# Mutating a minibinder against a bacterial JAB domain

A histidine at the end of a largely nonpolar strand marks the binding site on the target, a bacterial JAB domain-containing protein. All structures and binding effects described here are computed, not measured.

Target sequence: MLFIELISLGTINATLVEPMEVFSLALQKRAVKIMLCHNHPSGELTPSENDKNLTDRLIQVGIIVNTHVIDHLIISDKSYLSFANTGLLQELEKSTKYVPKYVLEQRLKKEAAEIAKRNEKIEIAKNLKRKGIDTGTIADSTGLTIEEVEKLRVKNK

Starting binder: MRVIGSRSVELVRRDGSRVVLRPTLEAIDDDRLRFSAYLDGELRAAVEYDRPSDPDAPQQFLMLFDDDGFLPGFPLPPR

Co-folded model of the target and the binder:
Amino acid sequence: MLFIELISLGTINATLVEPMEVFSLALQKRAVKIMLCHNHPSGELTPSENDKNLTDRLIQVGIIVNTHVIDHLIISDKSYLSFANTGLLQELEKSTKYVPKYVLEQRLKKEAAEIAKRNEKIEIAKNLKRKGIDTGTIADSTGLTIEEVEKLRVKNK
Amino acid sequence: MRVIGSRSVELVRRDGSRVVLRPTLEAIDDDRLRFSAYLDGELRAAVEYDRPSDPDAPQQFLMLFDDDGFLPGFPLPPR
């Protein structure tokens, strides 16, 4: 089932959208996914800062309430721009601008642990390579790819 | 009625099936506009509204889905 709602019309700030109104409406319609769509009458497809800020805000609220933004389309008479297709949606999904501080701290802690774990694997692989262990055995032991192991430089240590 | 803008966007549902979404903006007359969504050529939803007095004012729409099978992006690989 698909519903369309006009959420902003023709003001000096043409996008006056509050997350509460969007997700209240989504809950009333029992929506599990939402898509933003708008036209630029000028034909310009480049997302404005307001377009990106709105999309970012709605993405983060949508994650919290489990009603996800699947795309944002900008439409003209000749073409369209998809935030998802250009990678912009994914970039905004990683934004911390509207993420609660404690959620951000958890993400950063997890990321730092993954980096430290990878760095440890790299040091183990370098040590095995110094000992003459073959690339395939090193990759299997550390979880690095064969290409990653081959690119490791072993000098003076 | 005159088409102002329309494009086809291919979406992939969670079960791997494909659907073509075609958002379409139309002028009903000099004073009235319609924004429509077609799925695989079938009209599924529309909203009519008054043409903005500012001809450069963008209009923004929210499409709401109760089907969790849609994936973002275009084109998408087959399964």
């Amino acid at each position: 089932m698909l519903f369309i709602e006009l959420i902003s019309l023709g003001t000096i700030n043409a996008t006056l959208v509050e997350p509460m109104e969007v997700f209240s409406l989504a809950l009333q319609k029992r929506a599990v996914k939402i898509m933003l769509c708008h036209n630029h009458p000028s034909g310009e497809l480049t997302p404005s800062e307001n377009d990106k800020n709105l999309t970012d805000r709605l993405i983060q609220v949508g994650i919290i309430v489990n009603t996800h933004v699947i795309d944002h389309l900008i439409i003209s008479d000749k073409s369209y721009l998809s935030f998802a297709n250009t990678g912009l949606l994914q970039e905004l999904e990683k934004s911390t601008k509207y993420v609660p501080k404690y959620v951000l701290e958890q993400r950063l802690k997890k990321e730092a642990a993954e980096i430290a774990k990878r760095n440890e694997k790299i040091e183990i692989a370098k040590n095995l390579k110094r000992k003459g262990i073959d690339t395939g055995t090193i990759a299997d032991s550390t979880g690095l790819t064969i290409e990653e192991v081959e690119k490791l430089r072993v000098k003076n240590k | 009625m005159r088409v102002i803008g329309s494009r086809s966007v291919e979406l992939v549902r969670r079960d791997g099936s494909r659907v073509v979404l075609r958002p379409t903006l139309e002028a009903i007359d000099d004073d009235r506009l319609r924004f429509s969504a077609y799925l695989d050529g079938e009209l599924r939803a529309a909203v009519e509204y008054d043409r903005p007095s500012d001809p450069d004012a963008p209009q923004q729409f929210l499409m709401l889905f109760d089907d969790d099978g849609f994936l973002p992006g275009f084109p998408l690989p087959p399964r």

Binder residues 59 to 66 form backbone hydrogen bonds with two target segments, Met1 to Ser8 and Val32 to Asn39. Each trial mutates the binder's parent sequence, the best design so far.

## Trial 1

Glycine 5 to alanine, glutamine 60 to asparagine and methionine 63 to leucine alter residues that respectively graze target Ser76, pack against His38, and touch Leu2 and Met35. Predicted binding rises, and all are kept. Asn60 adds hydrogen bonds to target Ser8, Gly10 and His38, a plausible but unisolated cause.

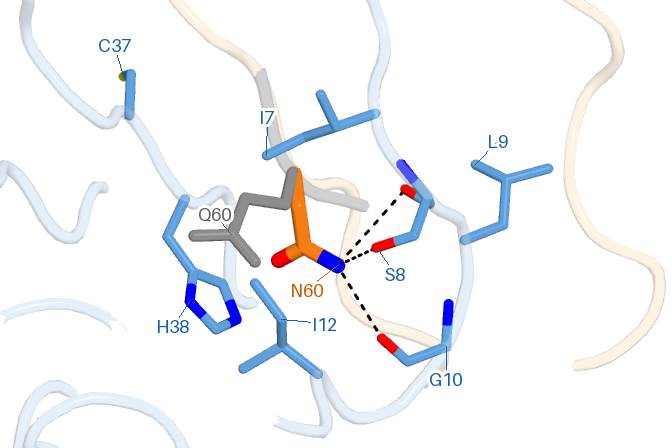
Glutamine 60 to asparagine, with the old side chain gray, the new one orange, and target residues including Ser8, Gly10 and His38 blue. Each close-up shows one of several predicted models, with close polar atoms joined by dashes; the discussion ignores those that don't recur across predictions.

## Trial 2

Glycine 69 to tyrosine replaces a loop residue with no steady target contact. The modelled interaction gains strength over the parent sequence, and the mutation stays. Tyr69 hydrogen-bonds to target Lys33 through its backbone, so the benefit may come from restraining a flexible loop.

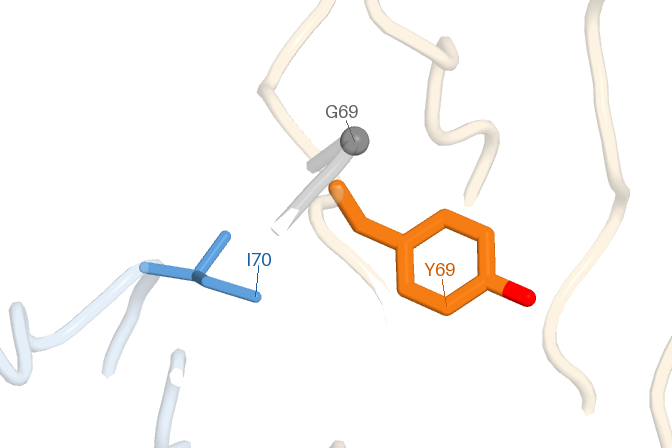
Glycine 69 to tyrosine, near target Ile70.

## Trial 3

Phenylalanine 35 to methionine removes a ring packed against target Ile4 and Cys37, while serine 36 to alanine and alanine 46 to leucine alter residues that only brush Ile4. The target is predicted to be bound far worse, and the set is dropped. Met35 of the binder misses Cys37, suggesting that a flexible chain fills this space poorly, though the other mutations may contribute.

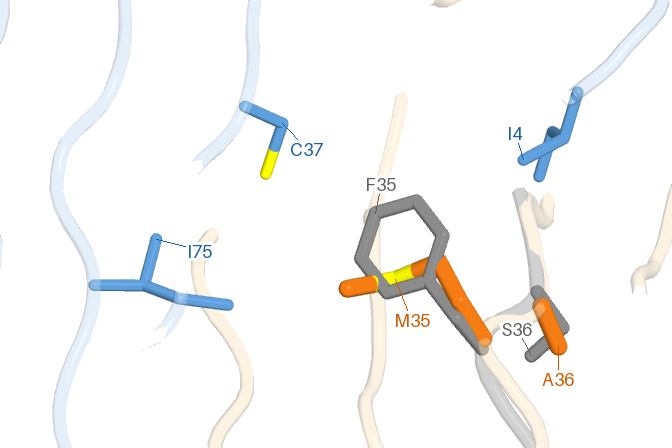
Phenylalanine 35 to methionine and serine 36 to alanine, with target Ile4, Cys37 and Ile75.

## Trial 4

Asparagine 60 to arginine, leucine 62 to valine and aspartate 68 to isoleucine change residues that respectively hydrogen-bond to target His38, pack against Val22, and pair with Lys33. In the model, the binder appears worse at binding, so the parent sequence stands. Arg60 gains a salt bridge to target Asp51, but all three earlier interactions disappear, and their loss may outweigh it.

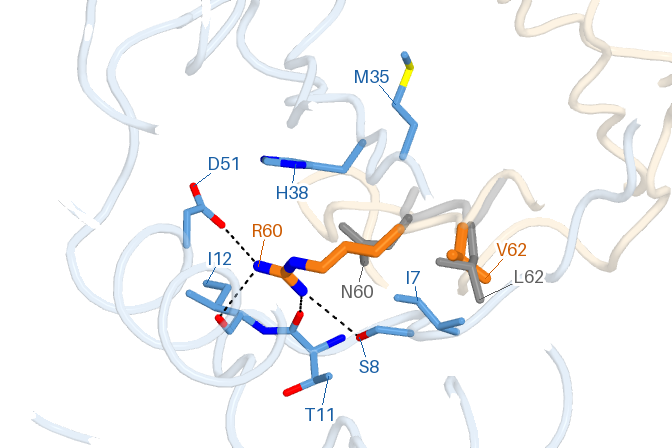
Asparagine 60 to arginine and leucine 62 to valine, with target Ile7, His38 and Asp51.

## Trial 5

Glutamine 59 to alanine and asparagine 60 to methionine replace side chains touching target Leu9 and His38, respectively. Aspartate 67 to glutamate and leucine 76 to aspartate alter loop residues with little or no contact. The combination is predicted to be beneficial and is carried forward. Binder Met60 trades side-chain hydrogen bonds for nonpolar packing that reaches target Leu54, and binder Asp76 forms a salt bridge with Lys33. Either could help.

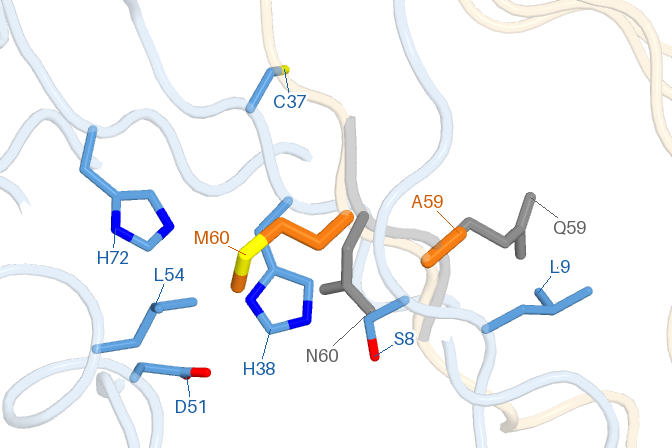
Asparagine 60 to methionine and glutamine 59 to alanine, with target Leu9, His38 and Leu54.

## Trial 6

Proline 77 to arginine changes a loop residue resting on target His68. The mutation counts as neutral for predicted binding and is not adopted. Arg77 keeps that contact and adds a salt bridge to target Glu93, which may be too exposed to water to matter.

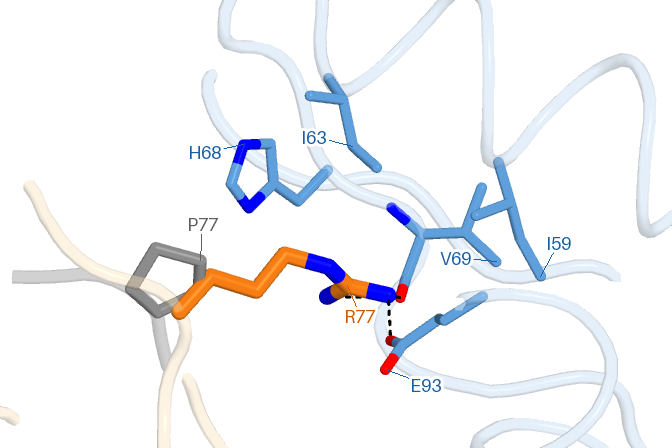
Proline 77 to arginine, with target Ile63, His68 and Glu93.

## Trial 7

Arginine 7 to alanine removes a side chain that packs against target Ser79 and Tyr80 and hydrogen-bonds to the nearby backbone. Computed binding rises, and the variant becomes the parent sequence. Ala7 still touches Tyr80, binder Ser8 gains a backbone hydrogen bond to it, and binder Val9 and Pro23 reach target Leu73. Removing the long, charged chain probably lets this edge settle.

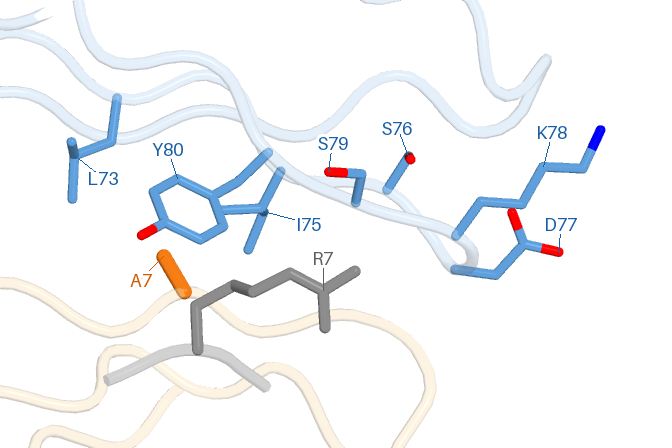
Arginine 7 to alanine, with target Leu73, Ser79 and Tyr80.

## Trial 8

Aspartate 76 to asparagine neutralizes a salt-bridge partner of target Lys33. The predicted interaction keeps its strength, and the parent sequence is retained. Asn76 makes no steady contact, so the bridge seems dispensable and is unlikely to explain trial 5 alone.

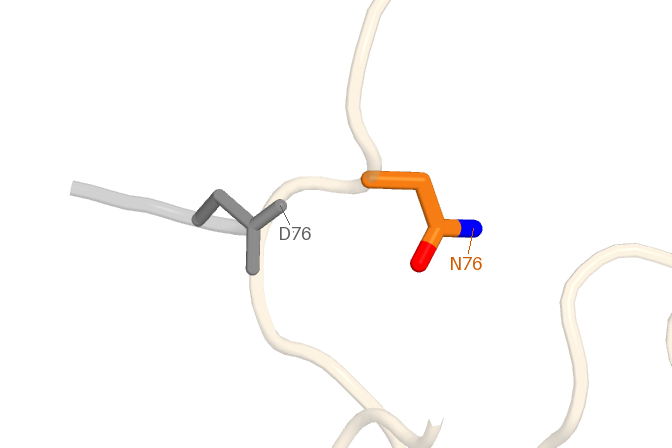
Aspartate 76 to asparagine, with the old binder overlaid on the new pose and no target residue close enough to draw.

## Trial 9

Phenylalanine 74 to leucine shrinks a loop side chain lying against target Ala84 and Gln90. The target is expected to be bound about as well as before, and the mutation is set aside. Leu74 touches only Gln90, implying that the Ala84 contact adds little.

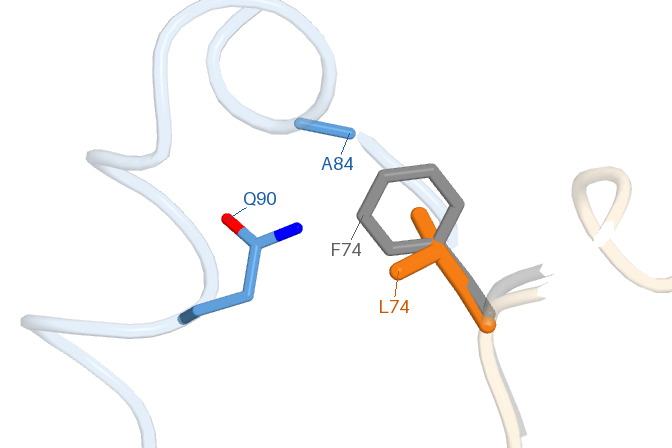
Phenylalanine 74 to leucine, with target Ala84 and Gln90.

## Trial 10

Isoleucine 4 to valine, methionine 60 to phenylalanine and proline 77 to valine alter residues that respectively graze target Asp77, pack against His38 and Leu54, and rest on Ile63, His68 and Glu93. The modelled binder is worse at binding and is discarded. Phe60 additionally reaches target Ala14 and Val17, but Val77 loses steady contact and binder Ala45 leaves target Leu2 and Phe3. The rigid ring may shift the fit, though its effect is not isolated.

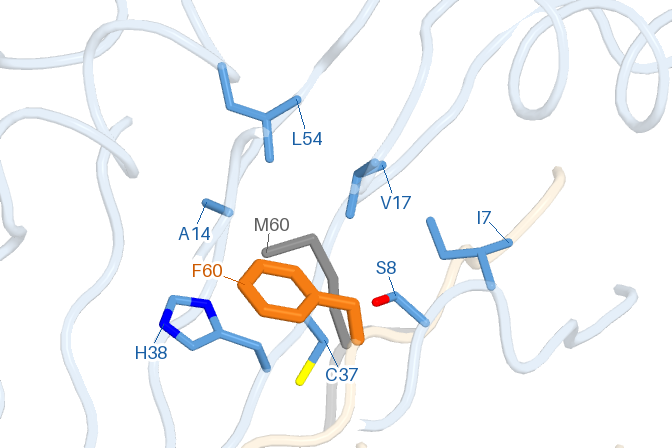
Methionine 60 to phenylalanine, with target Ala14, Val17, His38 and Leu54.

## Trial 11

Alanine 5 to valine, alanine 59 to leucine and leucine 64 to arginine enlarge residues that respectively touch target Ile75, pair with the Asn39 backbone, and nestle among Phe3, Ala26 and Ile34. The set is predicted to be detrimental and is not kept. Arg64 forms a salt bridge with target Glu5 but loses Ile34. Charge in this largely nonpolar pocket is a likely cost, as is crowding at the other positions.

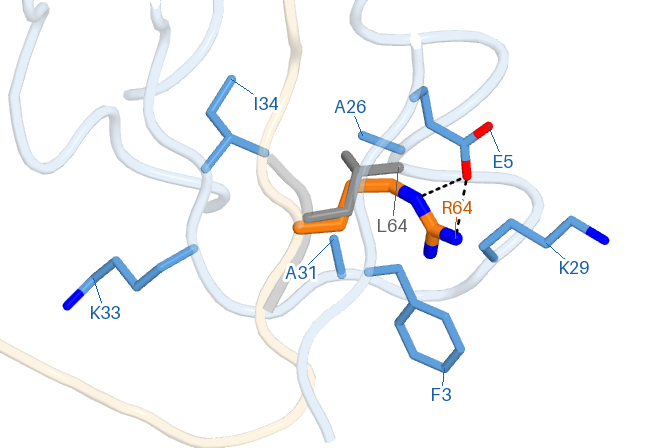
Leucine 64 to arginine, with target Phe3, Glu5, Ala26 and Ile34.

## Trial 12

Aspartate 66 to glutamate lengthens a side chain that hydrogen-bonds to the backbone of target Met1. The predicted effect is neutral, leaving the parent sequence in place. Glu66 loses that bond but keeps the backbone-to-backbone pairing, which may be what matters.

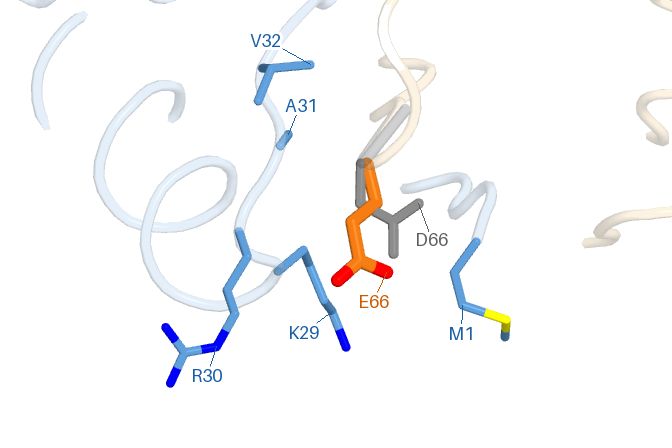
Aspartate 66 to glutamate, with target Met1 and Val32.

## Trial 13

Alanine 5 to leucine, phenylalanine 35 to leucine, tyrosine 49 to glutamate and proline 77 to threonine change residues whose target partners include Ile75, Cys37, Leu9 and His68, respectively. Predicted binding drops sharply, and the variant is rejected. Binder Leu5 reaches target Asn39, but the other three lose those partners. As in trial 3, a large decline accompanies replacement of Phe35, implicating the ring without proving its role.

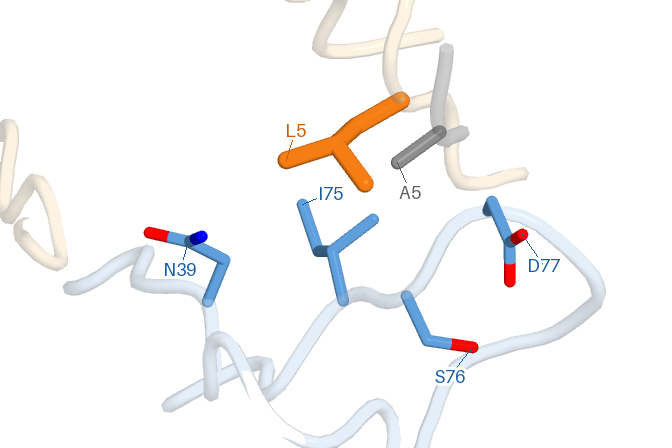
Alanine 5 to leucine, with target Asn39, Ile75 and Ser76.

## Trial 14

Arginine 79 to glycine strips the binder's last side chain, which only skims target Ile63 and Asn66. The computed interaction holds its strength, and the parent sequence continues. Gly79 has no steady contact, consistent with a terminus that contributes little.

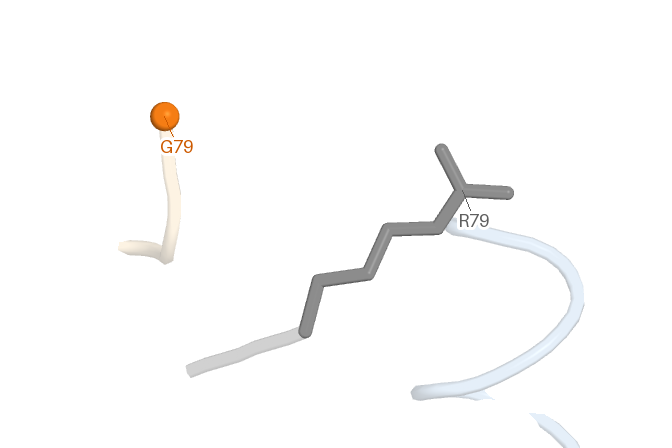
Arginine 79 to glycine, with the old binder overlaid on the new pose and no target residue within drawing range.

## Trial 15

Aspartate 66 to serine shortens and neutralizes the residue against target Met1. The target is predicted to be bound equally well, and the mutation is not taken up. Ser66 preserves the hydrogen bonding without the packing, so charge appears unnecessary here.

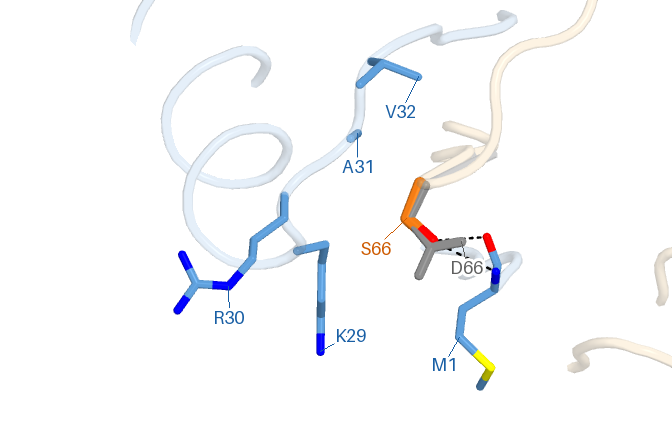
Aspartate 66 to serine, with target Met1 and Val32.

## Trial 16

Alanine 7 to tyrosine, leucine 64 to methionine, phenylalanine 70 to isoleucine and phenylalanine 74 to tyrosine alter residues that meet target Tyr80, the Phe3 pocket, Lys33 (marginally) and Ala84, respectively. The modelled binder is no better or worse at binding, and the parent sequence remains. Met64 stays in the pocket, probably tolerated because it is nonpolar. Tyr7 adds hydrogen bonds to the target backbone while binder Ser8 loses its bond to Tyr80, so gains and losses may cancel.

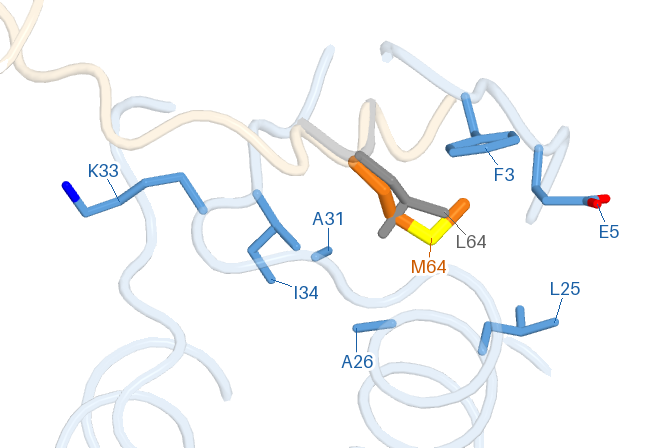
Leucine 64 to methionine, with target Phe3, Leu25, Ala26 and Ile34.

## What the predictions favor

The best design combines trials 1, 2, 5 and 7. It is predicted to bind far better than the starting binder, with a confidently modelled interface.

Final binder: MRVIASASVELVRRDGSRVVLRPTLEAIDDDRLRFSAYLDGELRAAVEYDRPSDPDAPAMFLLLFDEDYFLPGFPDPPR

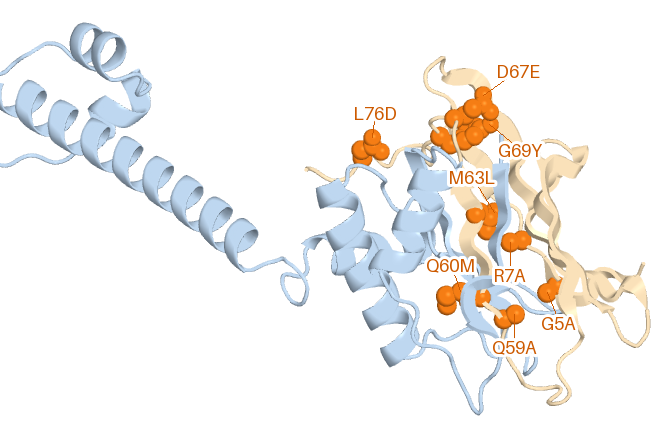
The final complex, with the target pale blue, the binder pale orange, and side chains that differ from the start as orange spheres.

The predictions favor a binder whose residues 59 to 66 pair with both target segments and present mostly nonpolar side chains. Position 60 appears to suit a medium-sized, uncharged residue near target His38, position 62 a leucine reaching Val22, and position 64 leucine or methionine beside Phe3. Aromatic binder residues complete the core: Phe35 against target Ile4 and Cys37, Tyr49 against Leu6 and Leu9, Phe61 against Ile4 and Leu6, and Phe65 against Leu2 and Met35. At the edges, single mutations support alanine over arginine at 7 and tyrosine over glycine at 69, while 66, 74, 76 and 79 tolerate the substitutions tried.

On the evidence of grouped mutations, the predictions disfavor replacing Phe35, enlarging Ala5, and placing arginine at 60 or 64 or phenylalanine at 60. An added salt bridge is not by itself a sign of stronger predicted binding.